# Nanobody variants against ketosteroid isomerase

This site on ketosteroid isomerase posed a problem of mixed chemistry. Methionine, leucine, isoleucine and valine side chains lay among acidic groups, an arginine and exposed loop backbone. A binder had to cover the greasy surface without stripping water from polar groups and leaving them unpaired. All structures and outcomes described here were predicted computationally, not measured by experiment.

Target sequence: MIQMHQDLLAKAYAAFNTRNIDAALAVMHPDIEWANLMQGGHVHGHEAVRDYWTHQWSIINPHVEPKKFQLDETGQIAVDVHLVVRDLDGNVMEDRMVQHIYIIKDDLIQRMDIKES

Starting nanobody sequence: QVQLQESGGGLVQPGGSLRLSCAASGFTFGLYFLSWVRQAPGEGREWVSTILVHTGTTYYADSVKGRFTIARDNVKNTLYLLMDSLKSDDTAVYYCARRTYASLEYDYWGQGTQVTVSS

In silico complex, binder last:
């Protein structure tokens, strides 16, 4: 169970890092709620995620490496992530560990929240 | 140590303008998102505007679009909120707040400055 969800999440991170929006959306539930780090709140649905990431990548260059996966007592999956954010010229703006919290529904990512670890 | 200090609030008539300032110190200004958040009496905090200091990219709540402008001065390490066409609904304490790209939670807040729009 946790291993299949780890593989699902690893696909999402790889797709994000390669800017492959279609591959990322393929592992997301149609009702996806994805944390909006640019404005706060969440974006909802595949089209909103596409628009949000396209905008984000036009202004910063983030890279996310999952390091550790944990299933919590509520059934959510916590992922420790090494986040490096560069500007479009390649200068590092952020280099730290964060935690992403996932809800999986119907074997698809349904929700992502960000928590500073 | 990180400090954020707001100023520029006051009493203003509807339709008037104010410029709020937030003096920042104790951190590398360009690495953060800086926001204005307001709290009206008896209500929760309401996000107003955010700027990514590095790029100058700005975001606004729908309730203030076209009336408010967020800006920064990277030399003075100061965040501004230019408020035009003020309405009674804009009456609130205005806070300057800081966060990184990594988190939606603000890690430092100023003490706030009162804006009162009297009818």

Residues were numbered sequentially along each chain, not by an antibody scheme. Each mutant was built from and compared with the parent sequence, meaning the best design up to that point.

1. Changing T to I at position 50 and L to F at position 104 gave a mutant that ranked lower. In the parent, binder T50 had grazed target M38, and L104 in CDR3 had rested against target L37. Both replacements were bulkier and may have crowded this target loop, but the mutant had no reliable modelled pose in which to check.

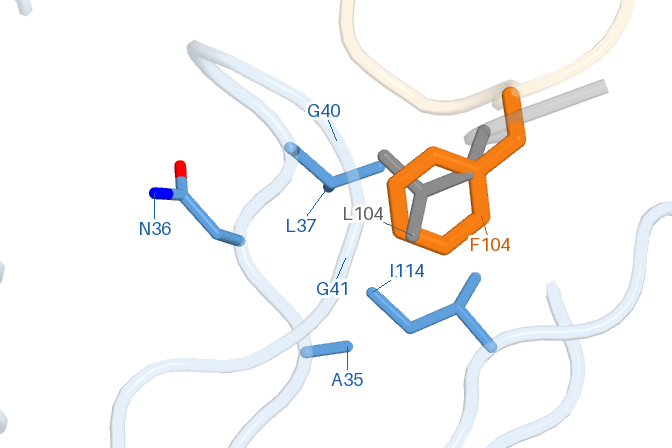
The change of L to F at position 104, with the old side chain gray, the new one orange and target residues, including N36, L37 and I114, blue. Each close-up shows one of several predicted models, with close polar atoms joined by dashes; the text counts only contacts that most of the models share.

2. T to K at position 57 with L to W at position 104 was disfavored by the calculation. Binder T57 in CDR2 had lain against target I59, and binder L104 against target L37. A long charged chain and a large indole plausibly suited these aliphatic contacts less well, although their placement was uncertain.

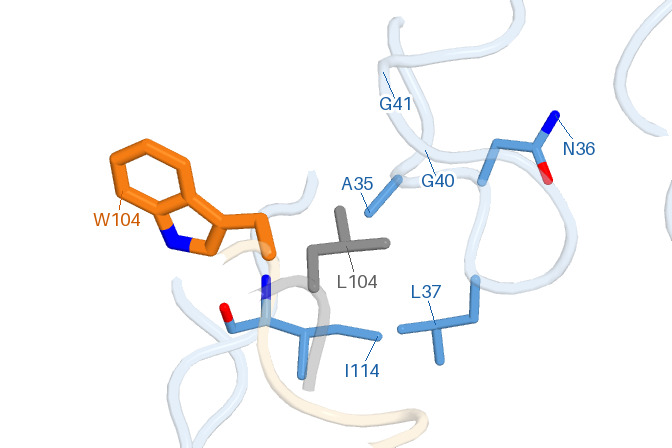
L to W at position 104, overlaid on the parent's pose near target L37, G40 and G41.

3. Predicted binding was weaker with F to H at position 33 and Y to Q at position 59. Both original rings had touched target M38, and binder Y59 had also met target Q39 and hydrogen-bonded to target H55. No dependable complex emerged. Methionine sits well against aromatic faces, so two more polar neighbors may have served it poorly.

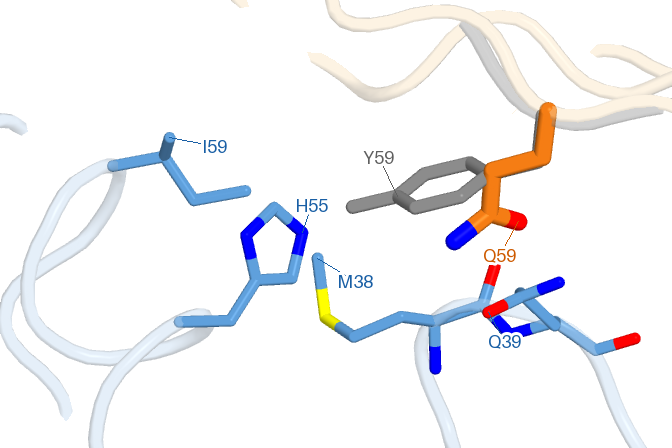
Y to Q at position 59, overlaid on the parent's pose beside target M38, Q39 and H55.

4. The mutant carrying T to V at position 50 and Y to L at position 59 ranked worse. Valine was close to threonine in size, whereas leucine could supply neither tyrosine's flat ring nor its hydrogen bond to target H55. That made position 59 the likelier cause, though the paired changes and an unresolved pose left this open.

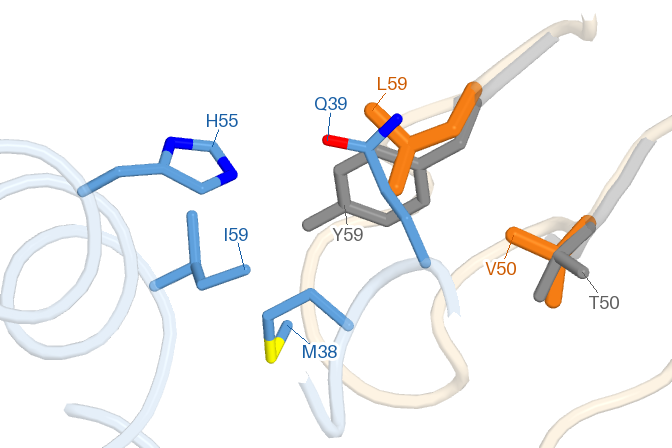
Y to L at position 59 and T to V at position 50, set on the parent's pose with target M38, Q39 and H55.

5. Y to N at position 101 together with S to L at position 103 lowered predicted affinity. Binder Y101 had reached across target L37, M38, I60, P62, L83 and V85 and hydrogen-bonded to target Q56, while binder S103 had adjoined target E116. The mutant could not be placed with confidence. A small amide facing a hydrophobic patch and a hydrocarbon facing a carboxylate were both plausible mismatches.

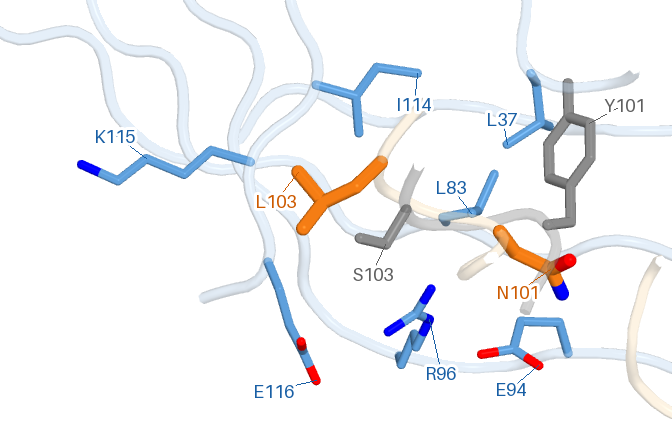
Y to N at position 101 and S to L at position 103, with target L37, L83, E94 and E116.

6. The calculation disfavored T to D at position 100 combined with L to N at position 104. Binder T100 had sat against target E94, so aspartate risked repulsion between two acids. Asparagine also offered target L37 less nonpolar surface than leucine had. Both explanations rested on the parent's contacts, since the new ones were uncertain.

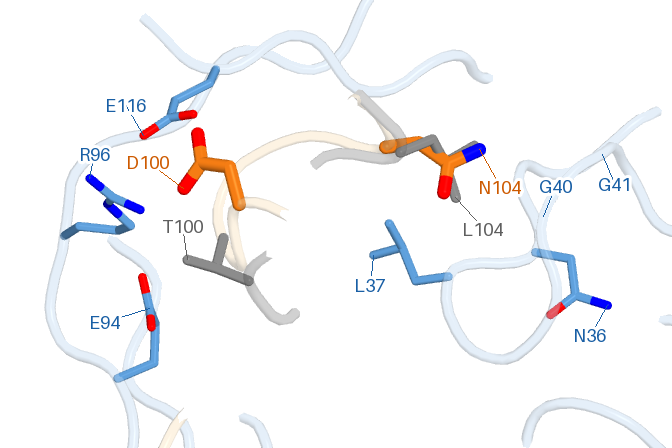
L to N at position 104 and T to D at position 100, superposed on the parent's pose near target L37, E94 and R96.

7. With F to Y at position 33 and Y to F at position 59, the nanobody ranked lower. Both rings remained, but a hydroxyl was added near target M38 and the one that had bonded to target H55 was removed. Even this modest exchange left no trustworthy pose, suggesting that aromatic character alone was insufficient at one or both positions.

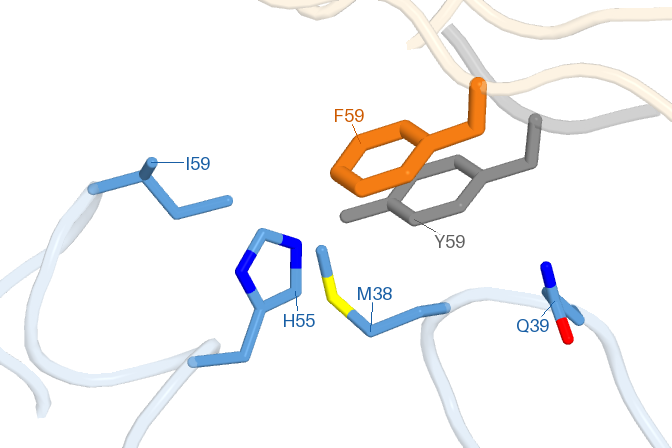
Y to F at position 59, beside target M38, Q39, H55 and I59.

8. H to L at position 54 plus L to N at position 104 weakened predicted binding. Binder H54 in CDR2 had touched target D87 and M93, forming a hydrogen bond to D87 that leucine could not make. The new geometry was unresolved, however, and N104 had also appeared in mutant 6, so the decline could not be assigned to position 54.

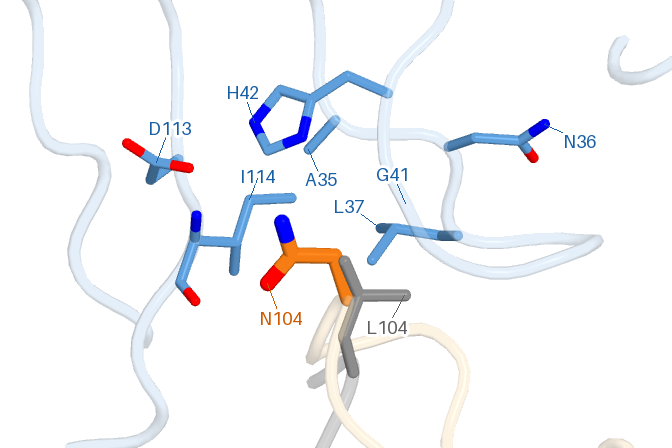
L to N at position 104, among target N36, L37, H42 and I114.

9. Changing R to V at position 99 and L to H at position 104 produced a mutant that ranked worse. Binder R99 had hydrogen-bonded to the backbone of target L37 and M38, and valine had neither the reach nor the side-chain donors to do so. Histidine also brought polarity to the contact with target L37. The hold on this loop probably suffered, though no reliable model showed how.

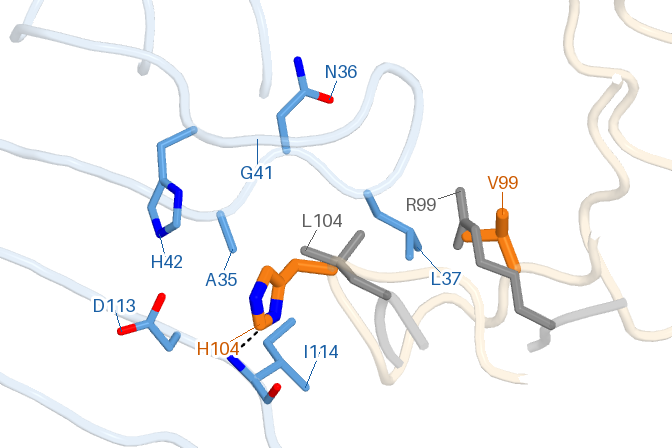
L to H at position 104 and R to V at position 99, with target N36, L37 and G41.

10. Predicted affinity fell with L to Y at position 52 and T to N at position 100. Binder L52 had only brushed target I59, I60 and M93, and binder T100 had met target E94. Light contact need not have meant room for a tyrosine ring, but with the mutant's position unsettled, the contacts gave no firm explanation.

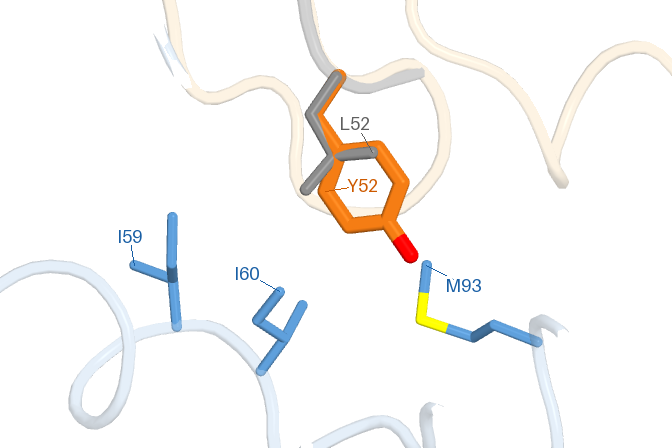
L to Y at position 52, overlaid on the parent's pose by target I59, I60 and M93.

11. Y to S at position 59 with A to I at position 102 ranked lower, leaving the starting design as the parent sequence. Serine was probably too short to span target M38, Q39 and H55 as tyrosine had. Isoleucine added branched bulk where binder A102 had met target R96. Neither effect could be confirmed in the uncertain complex.

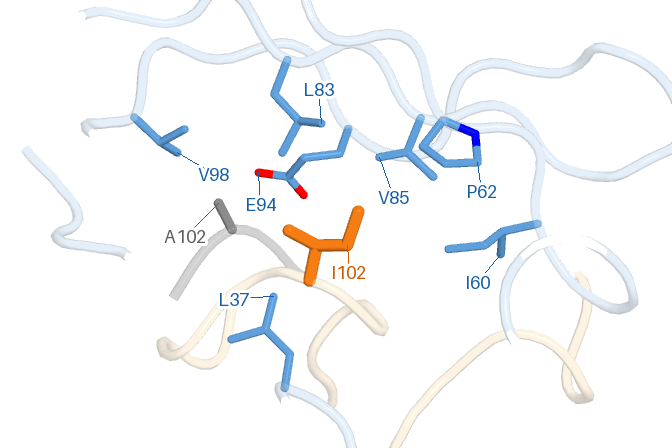
A to I at position 102, with target L83, V85, E94 and V98.

12. The mutant with L to N at position 31 and Y to L at position 101 ranked far higher and became the parent sequence. Binder N31 in CDR1 kept the contact with target M93. Binder L101 retained target V85 but gave up tyrosine's other partners, including the hydrogen bond to target Q56, and lay against target M93 and E94 instead. A smaller side chain that was still hydrophobic may have let CDR3 settle along this strand. Position 31 could also have contributed, as the changes were not tested apart.

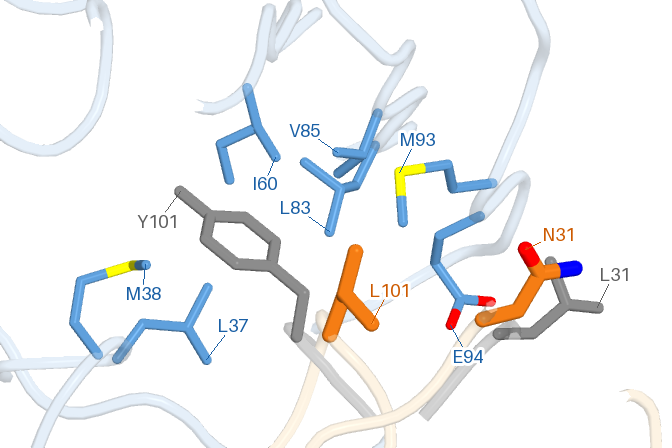
Y to L at position 101 and L to N at position 31, with target L83, V85, M93 and E94.

13. G to L at position 30 and Y to L at position 59 made predicted binding far weaker. Binder G30 had just skimmed target M93, and leucine there may have crowded the contact or restricted the CDR1 backbone. The ring and hydroxyl that binder Y59 presented to target M38, Q39 and H55 were again removed, and no credible pose was found.

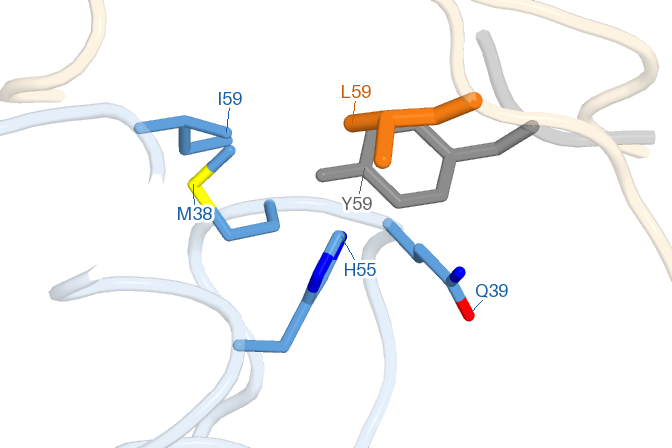
Y to L at position 59, facing target M38, Q39, H55 and I59.

14. F to M at position 33 with H to N at position 54 ranked worse. Binder M33 still touched target M38, and binder N54 still reached target M93, but both the packing and the hydrogen bond with target D87 disappeared. Binder N31 also lost its contact with target M93. Thinner coverage of the D87 and M93 patch was therefore a plausible cause.

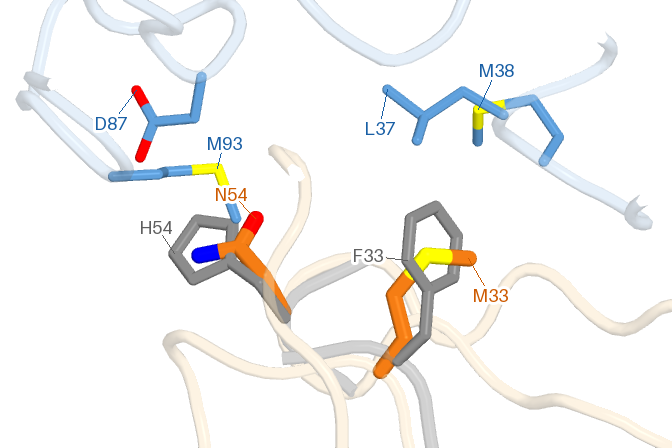
H to N at position 54 and F to M at position 33, with target L37, M38, D87 and M93.

15. F to L at position 33 with A to S at position 102 was favored by the calculation, and both changes passed into the parent sequence. Binder A102 had simply rested on target E94 and R96, whereas serine hydrogen-bonded to both and made a backbone bond to E94. Binder L101 gained a backbone bond to that glutamate too, and binder L52 closed onto target I59. These gains apparently outweighed several costs: binder L33 lost target M38 and only grazed L37, binder S103 left target E116, and binder E105 came near that like charge. The polar network was the likelier benefit, though serine was not tested alone.

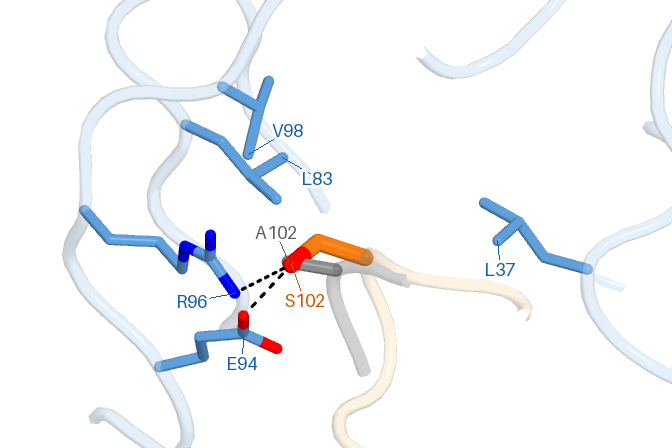
A to S at position 102, near target E94, R96 and V98.

16. R to W at position 99 combined with T to D at position 100 ranked far lower. Tryptophan was unlikely to reproduce arginine's bonds to the backbone of target L37 and M38. Binder T100 by now hydrogen-bonded to target E94, so aspartate replaced a donor with a like charge. Either change could have accounted for the absence of a well-defined complex.

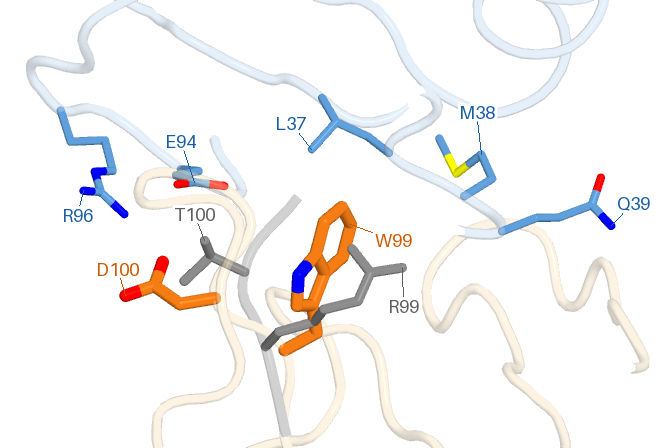
R to W at position 99 and T to D at position 100, set on the parent's pose with target L37, M38, E94 and R96.

17. Changing L to I at position 33 and T to R at position 57 left predicted affinity much lower. Binder L33 had made only glancing contact with target L37, while binder T57 had leaned on target I59. As with lysine in mutant 2, a long cation may have suited that nonpolar spot poorly. Without a dependable pose, an effect of isoleucine's branching could not be excluded.

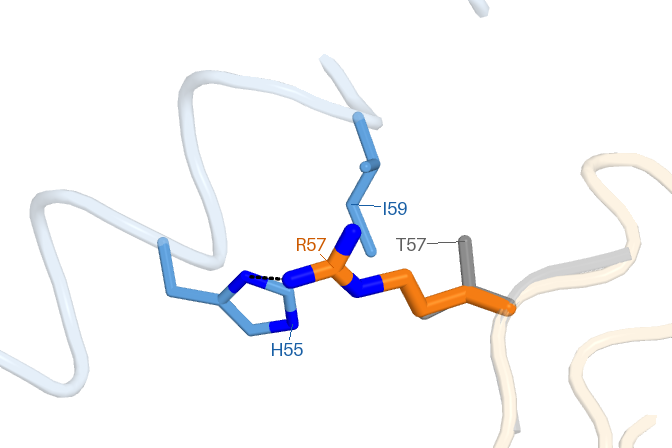
T to R at position 57, next to target H55 and I59.

18. L to F at position 33 with H to I at position 54 ranked better, and both changes were kept. The restored binder F33 regained target M38. Binder I54 lost histidine's hydrogen bond but, unlike asparagine in mutant 14, stayed against both target D87 and M93. That bond thus appeared dispensable, although the gain could have come from either change.

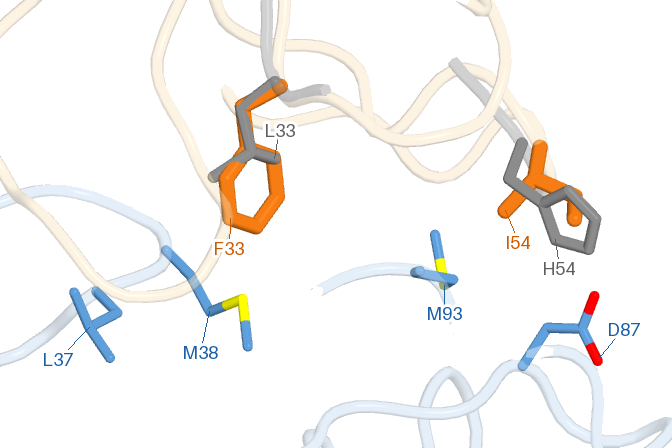
H to I at position 54 and L to F at position 33, with target L37, M38, D87 and M93.

Mutant 18 was the best design overall, ranking far above the start with a confidently predicted interface. It differed from the start by L to N at position 31, H to I at position 54, Y to L at position 101 and A to S at position 102.

Final nanobody sequence: QVQLQESGGGLVQPGGSLRLSCAASGFTFGNYFLSWVRQAPGEGREWVSTILVITGTTYYADSVKGRFTIARDNVKNTLYLLMDSLKSDDTAVYYCARRTLSSLEYDYWGQGTQVTVSS

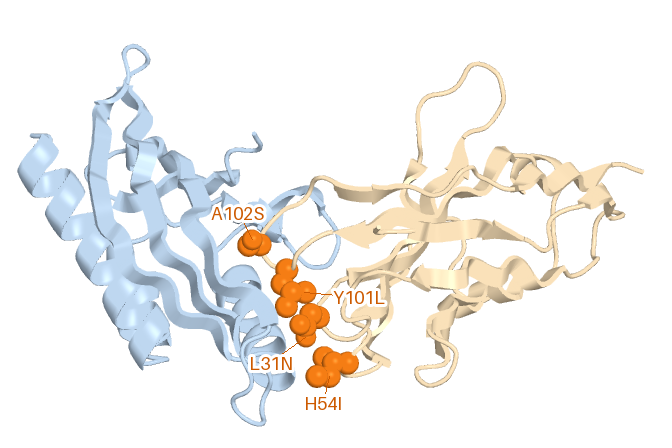
The whole final complex, with the target pale blue, the binder pale orange and side chains that differ from the start as orange spheres.

Around the target's L37 to Q39 loop, the predictions favored nonpolar packing backed by specific hydrogen bonds. Binder F33 covered target M38, framework W47 met target Q39, and binder L104 lay on target L37. Binder R99 donated bonds to the loop backbone, while binder Y59 combined ring packing with a bond to target H55. Nearby, the uncharged binder residues L52, T55 and T57 covered target I59.

Along the target's strands, the favored designs placed leucine at binder position 101 against target V85 and M93, with binder N31 and I54 also meeting M93. Small hydroxyl side chains handled the charged surface: binder T100 and S102 bonded to target E94 and R96, and binder S103 to target E116.

The predictions disfavored every mutant that replaced binder Y59, R99 or L104, put a long cation at position 57, or put an acid at position 100 beside target E94. Because all changes came in pairs, these cautions were best supported where several replacements agreed, as at binder positions 59 and 104.